# Reading substitutions in a minibinder against a DUF7907 protein

The target is a DUF7907 domain-containing protein from an unclassified Peniophora.

Target sequence: MHTSFKSLAVLAAVASASATSFKLKVHVTDFDLTPSIEGQEVSVESDTGYAFLTQAGSGAVFTDPPNSIDTDATGSTTHIHITPGGTATVPSLNVVTFSDEPGTLGVAFDENTALTYEGGVFTVCPASRLDKDGDNNLVSFKSAGQRTIYGCANVELQEATA

Starting binder sequence: GLSKEEIMEIVWRLADEIAFKAYKEGEEAEEELKEEFIRKLEEELGVKFSEEDKIYYFALAIGPGSYKLLIKKVIEKVQ

The two are predicted to dock like this:
């Protein structure tokens, strides 16, 4: 079911395959926060489009169009943006965002239902660690080999039933 | 003394700070950044490191994926 994205050779987009609806649930793999974020769910800030964590049961619903992630959580369809950056060792402070611009491709679930992108690692940081306003824990991303920003957690974003 | 958790917090925070400064300031500031990093680390831990260890710890702080090894090595040295 979560492998709803199939062949990419079809030039005529076929509406016959329904996008699978799911939530993204956090599993901490390293450096948990206090209080723990284990089992929290991803949602989207209406004003900024920032992906952030909210309580289990309160997360946004996402869909998996070919090779990417969408949501209607803010009232219209928006698309995931993952923007790697920084150096070989130091990640950018970029937040995973949702907007109406064409989304990041290559975002898919692996065989263990964890969201993947380019072999990197999703992280969750208090907003201040990413130089952002507010008190939310925001979803960020680091490329393989980059350090975890102090005060952030490494996580998997697990496909969960909506 | 300091617990393992306290040492880890100190090392992680200081290494993170210096790695971001090294990213922003570049290779030309490296000796000044090393001196800053080691001074702060020694002050917060209440120890003095050999010159060999100072060089090694700074390299781990700014190197790719090596800050976890730094935490481990400093805990071993201090405790």

All structures and binding effects here are model predictions, not experimental findings.

## Mutant 1

Q: What happens to binding when the binder carries Y23E?

A: Predicted binding stays about level, so the starting design remains the template. In binder helix 1, Y23 rests against target T87. Glutamate keeps that contact and adds a hydrogen bond, so the aromatic ring seems dispensable.

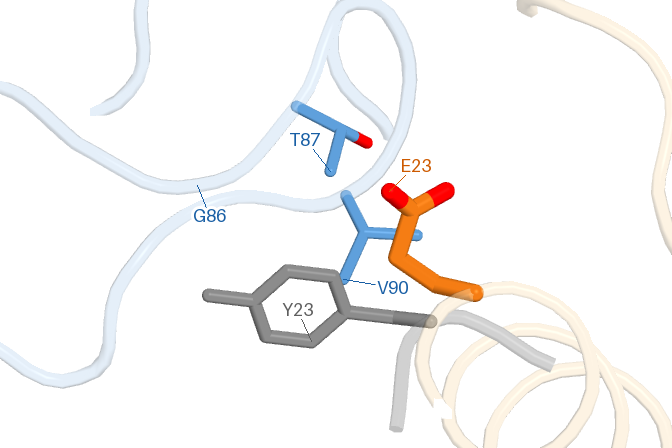
Y23E, old side chain in gray and new in orange, with target G86, T87 and V90 in blue. The close-ups each come from a single predicted structure, whose polar contacts are dashed; the text counts only contacts that most of the models share.

## Mutant 2

Q: How does E9D/Y23E affect the favourability of binding?

A: It is predicted to rise, and this mutant becomes the template. In helix 1, the shorter D9 still touches and hydrogen-bonds to target Y150, while E23 lies against target T87. Y23E alone was neutral, which points to E9D or the pairing, though the contacts reveal no cause.

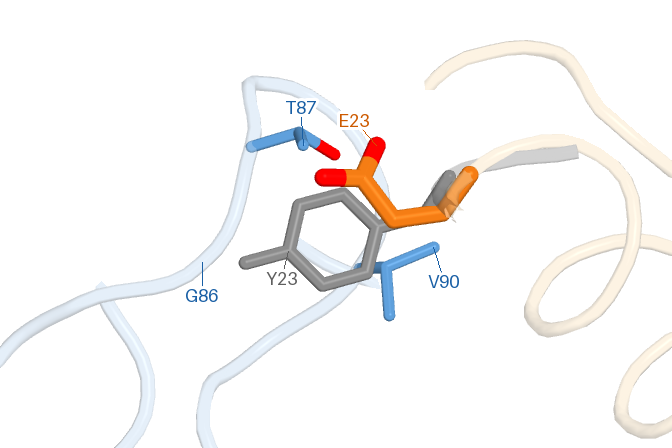
Y23E beside target G86, T87 and V90.

## Mutant 3

Q: How does D16K/F20Y stack up against the template?

A: Far behind in predicted binding. In the template's helix 1, F20 touches target V90, while D16 forms a salt bridge with target R147, contacts I149 and Y150, and hydrogen-bonds to the Y150 backbone. The mutant cannot be placed reliably. Lysine might repel or crowd R147, but the added hydroxyl at binder position 20 could also matter.

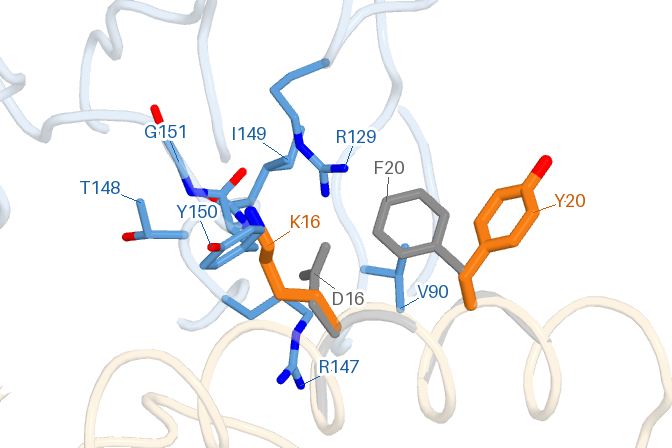
D16K/F20Y laid onto the template's pose, near target V90, R147, I149 and Y150.

## Mutant 4

Q: Does D16E/P64A make the binder stick better?

A: No, modelled binding is much worse, with no dependable bound arrangement. Glutamate keeps the charge facing target R147 but reaches farther. Alanine replaces a rigid binder loop proline that touched target T89. Either extra length or a looser loop could be responsible.

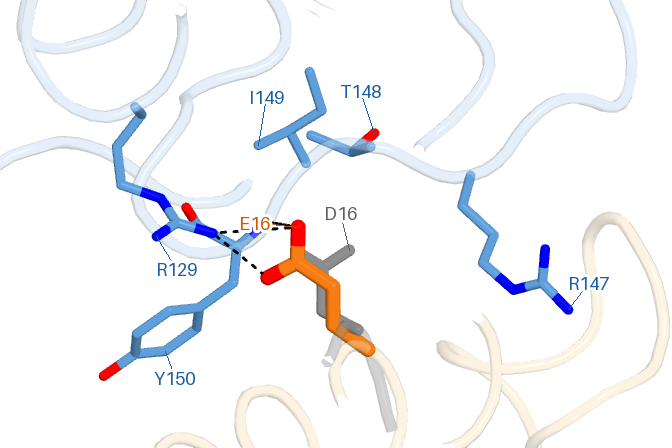
D16E with target R129, R147, I149 and Y150.

## Mutant 5

Q: What happens to binding with R13K/E23P/P64L?

A: It is expected to deteriorate sharply. In the template, these binder residues meet target Y150, T87 and T89, respectively, but the mutant's contacts are uncertain. Proline lacks a backbone hydrogen-bond donor and may distort helix 1, although its effect is not isolated.

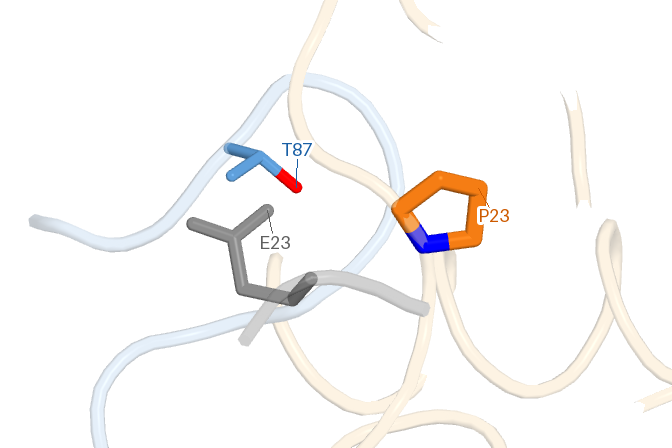
E23P overlaid on the template's pose beside target T87.

## Mutant 6

Q: How is the favourability of binding affected by E23L/P64L?

A: It falls steeply in the prediction, and no convincing complex emerges. Both leucines replace residues that meet target threonines, T87 and T89. Branched hydrocarbon side chains may fit this partly polar loop poorly.

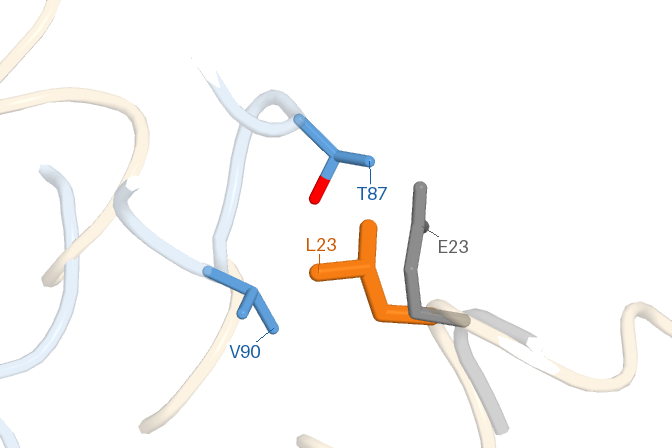
E23L laid onto the template's pose near target T87 and V90.

## Mutant 7

Q: How does D16S compare with the template?

A: It comes out ahead on predicted binding and is carried forward. Serine gives up the salt bridge to target R147 and only grazes R147 and Y150. Elsewhere, binder M8 gains contact with target F31, and binder A19 eases away from R147.

A salt bridge, then, need not be a net benefit, since burying charges costs them their contact with water. A small residue may also let helix 1 settle more comfortably, consistent with the poor showing of the mutants containing the longer lysine or glutamate here.

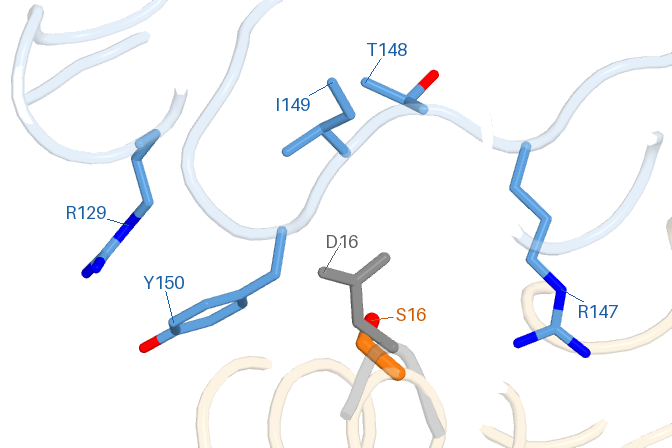
D16S among target R129, R147, I149 and Y150.

## Mutant 8

Q: Would D9S/F20V help the binder hold the target?

A: No, computed binding is far weaker, and the binder's placement is unresolved. Serine may be too short to reproduce D9's hydrogen bond to target Y150, and valine may not reach target V90 as F20 does. Either shortening could explain the loss.

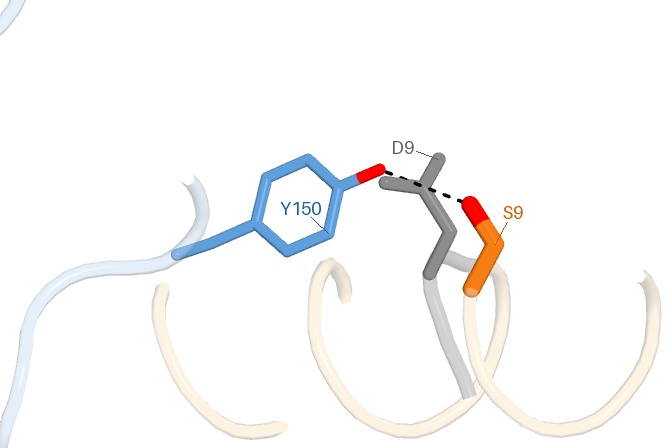
D9S beside target Y150.

## Mutant 9

Q: What becomes of binding when the binder carries M8R/G65S/K73I?

A: It is predicted to improve, and all three substitutions join the template. In helix 1, R8 only brushes target F31, where methionine made firmer contact. Loop residue S65 comes just within reach of target G145, while position 73 in helix 4 has no lasting target contact before or after.

Meanwhile, binder E23 gains contact with target T89, and binder W12 loses its hydrogen bond to the target T148 backbone. These shifts neither clearly explain the gain nor single out one substitution.

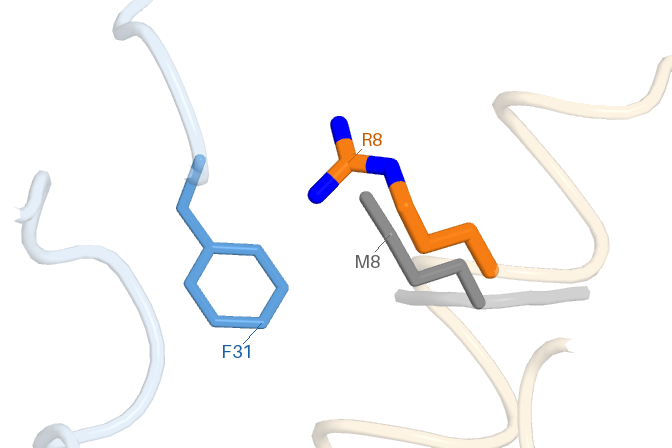
M8R beside target F31.

## Mutant 10

Q: What does I62Y do to the favourability of binding?

A: It drops greatly in the model. At this helix 3 position, both isoleucine and tyrosine merely skim target T89 and R147, yet binder E23 loses its packing against T89. The larger ring may disturb the neighbouring fit, so a light contact need not mean spare room.

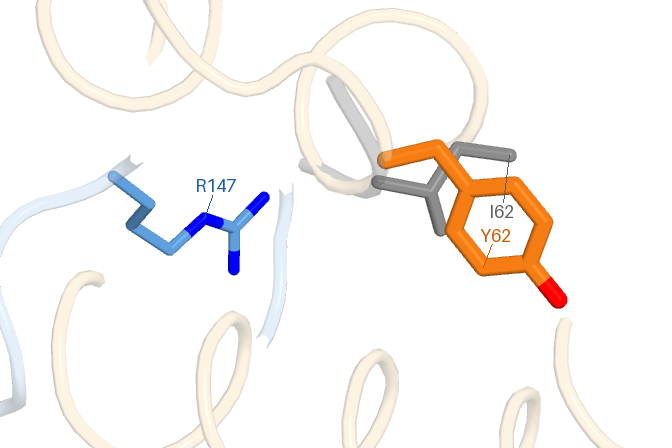
I62Y beside target R147.

## Mutant 11

Q: Where does E23V/K68R stand against the template?

A: Far behind on predicted binding, without a trustworthy docking geometry. Template E23 now hydrogen-bonds to target T87 and T89, which valine's side chain cannot do. In helix 4, K68 forms a salt bridge with target D30 and touches F31. Arginine preserves that charge but changes the shape, so it may contribute too.

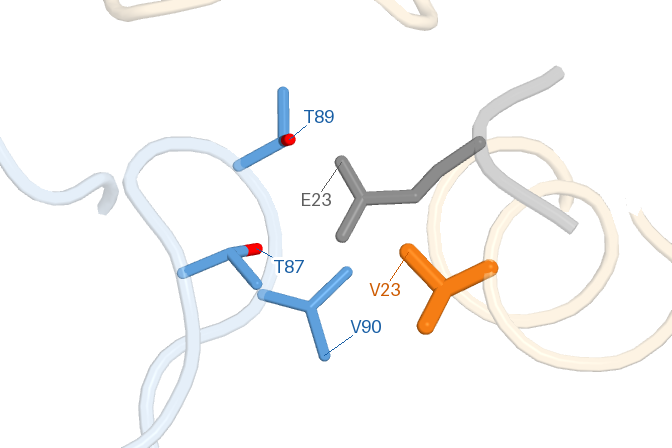
E23V with target T87, T89 and V90.

## Mutant 12

Q: Does D9S/I71L give a tighter grip?

A: No, the expected grip is much weaker, and the new contacts cannot be assigned. Template D9 hydrogen-bonds to target Y150, and I71 in helix 4 leans on target F31. Both mutants containing D9S fare badly, which casts suspicion on it without isolating it.

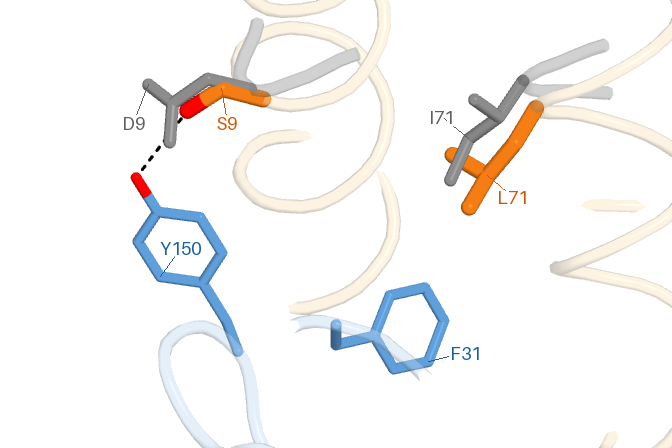
D9S/I71L with target F31 and Y150.

## Mutant 13

Q: What happens to binding with Y67W?

A: Predicted binding deteriorates severely, leaving no credible pose. In binder helix 4, Y67 lies against target R147 and hydrogen-bonds to the T148 backbone. Tryptophan is bulkier and lacks the hydroxyl, suggesting that aromatic character alone is insufficient here.

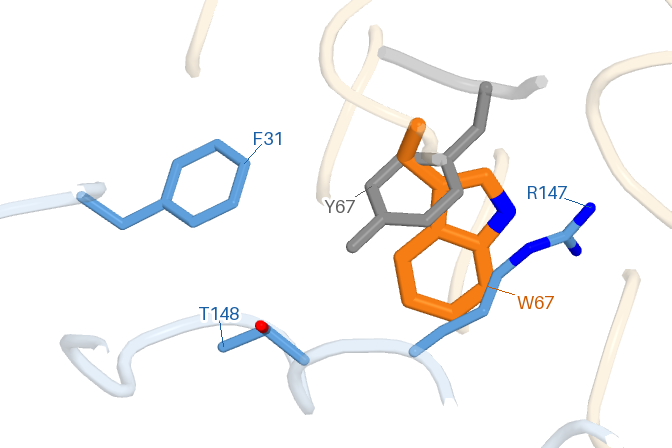
Y67W with target F31, R147 and T148.

## Mutant 14

Q: How does the favourability of binding respond to W12V/A15K?

A: It is computed to fall a long way, and the complex becomes uncertain. In helix 1, W12 spans target F31 and T148 through G151, a surface valine could hardly cover. The binder's A15 backbone hydrogen-bonds to target R147, so lysine there might bring bulk and positive charge too close.

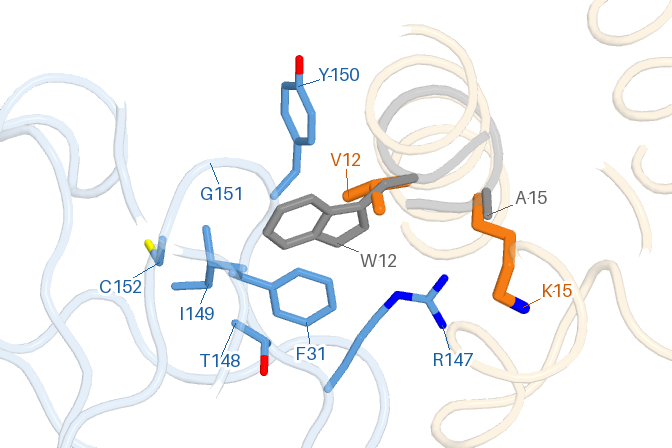
W12V/A15K laid onto the template's pose, with target F31 and R147 through C152.

## Mutant 15

Q: How does F20M/E23M measure up to the template?

A: It trails far behind in modelled binding, with no reliable placement. Flexible methionines replace both the ring against target V90 and the carboxylate bonded to target T87 and T89. They plausibly reproduce neither the ring's shape nor those hydrogen bonds.

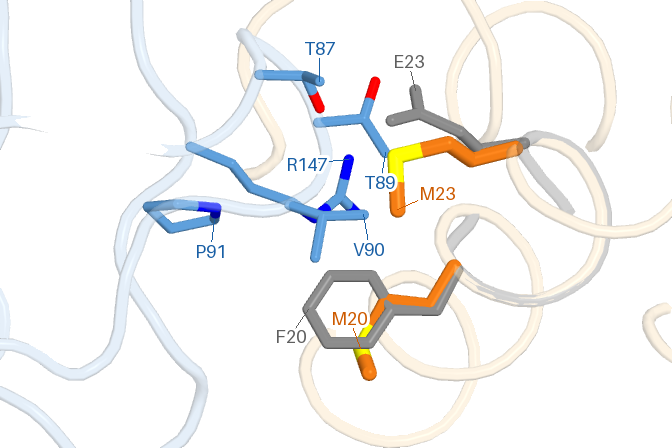
F20M/E23M overlaid on the template's pose near target T87, T89 and V90.

## Mutant 16

Q: Does D9R/A19P/Y67H make the binder stick better?

A: No, predicted binding is much worse, and no clear bound structure results. Arginine reverses the binder's charge beside target Y150, proline may bend helix 1 near target T89 and R147, and histidine may fall short of the target T148 backbone. Their effects cannot be separated.

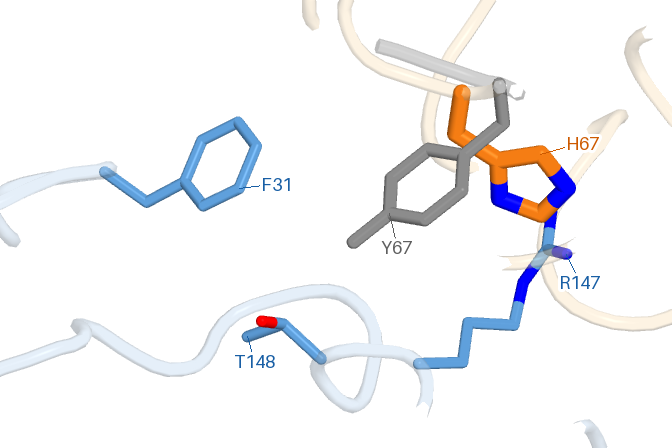
Y67H laid onto the template's pose, with target F31, R147 and T148.

## What the target wants

The best design is mutant 9, which carries M8R/E9D/D16S/Y23E/G65S/K73I. It is predicted to bind far better than the start, with a confidently modelled interface.

Final binder sequence: GLSKEEIRDIVWRLASEIAFKAEKEGEEAEEELKEEFIRKLEEELGVKFSEEDKIYYFALAIGPSSYKLLIKIVIEKVQ

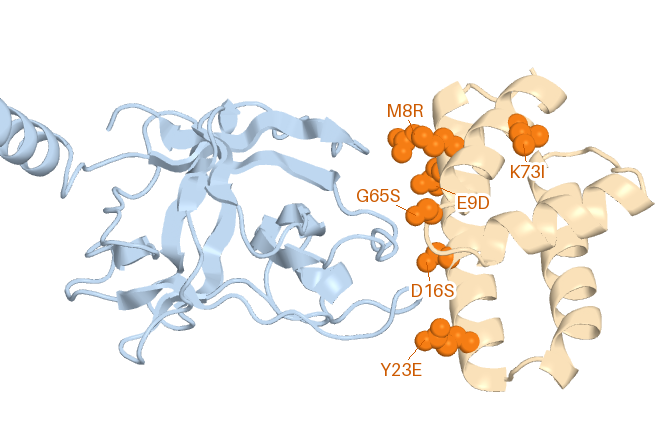
The final complex, with the target pale blue, the binder pale orange and side chains that differ from the start as orange spheres.

The predictions favour aromatic binder residues against target F31 and the loop from R147 to G151: a broad tryptophan at 12 and a hydrogen-bonding tyrosine at 67. Binder D9 and R13 meet target Y150, while the binder backbone at 15, 61 and 63 hydrogen-bonds to target R147. Nearby, a small, neutral serine at binder position 16 is preferred to a salt-bridging aspartate.

Around this centre, the favoured design pairs binder E23 with target T87 and T89, hydrophobic F20 and I71 with target V90 and F31, positive K68 with target D30, and P64 with target A88. Support for these choices comes mostly from combined substitutions.

The predictions argue most directly against tyrosine at binder position 62 and tryptophan at 67. More tentatively, they discourage prolines in helix 1, long side chains at 16, serine at 9, a small residue at 12, aliphatic replacements for E23 and the loss of P64.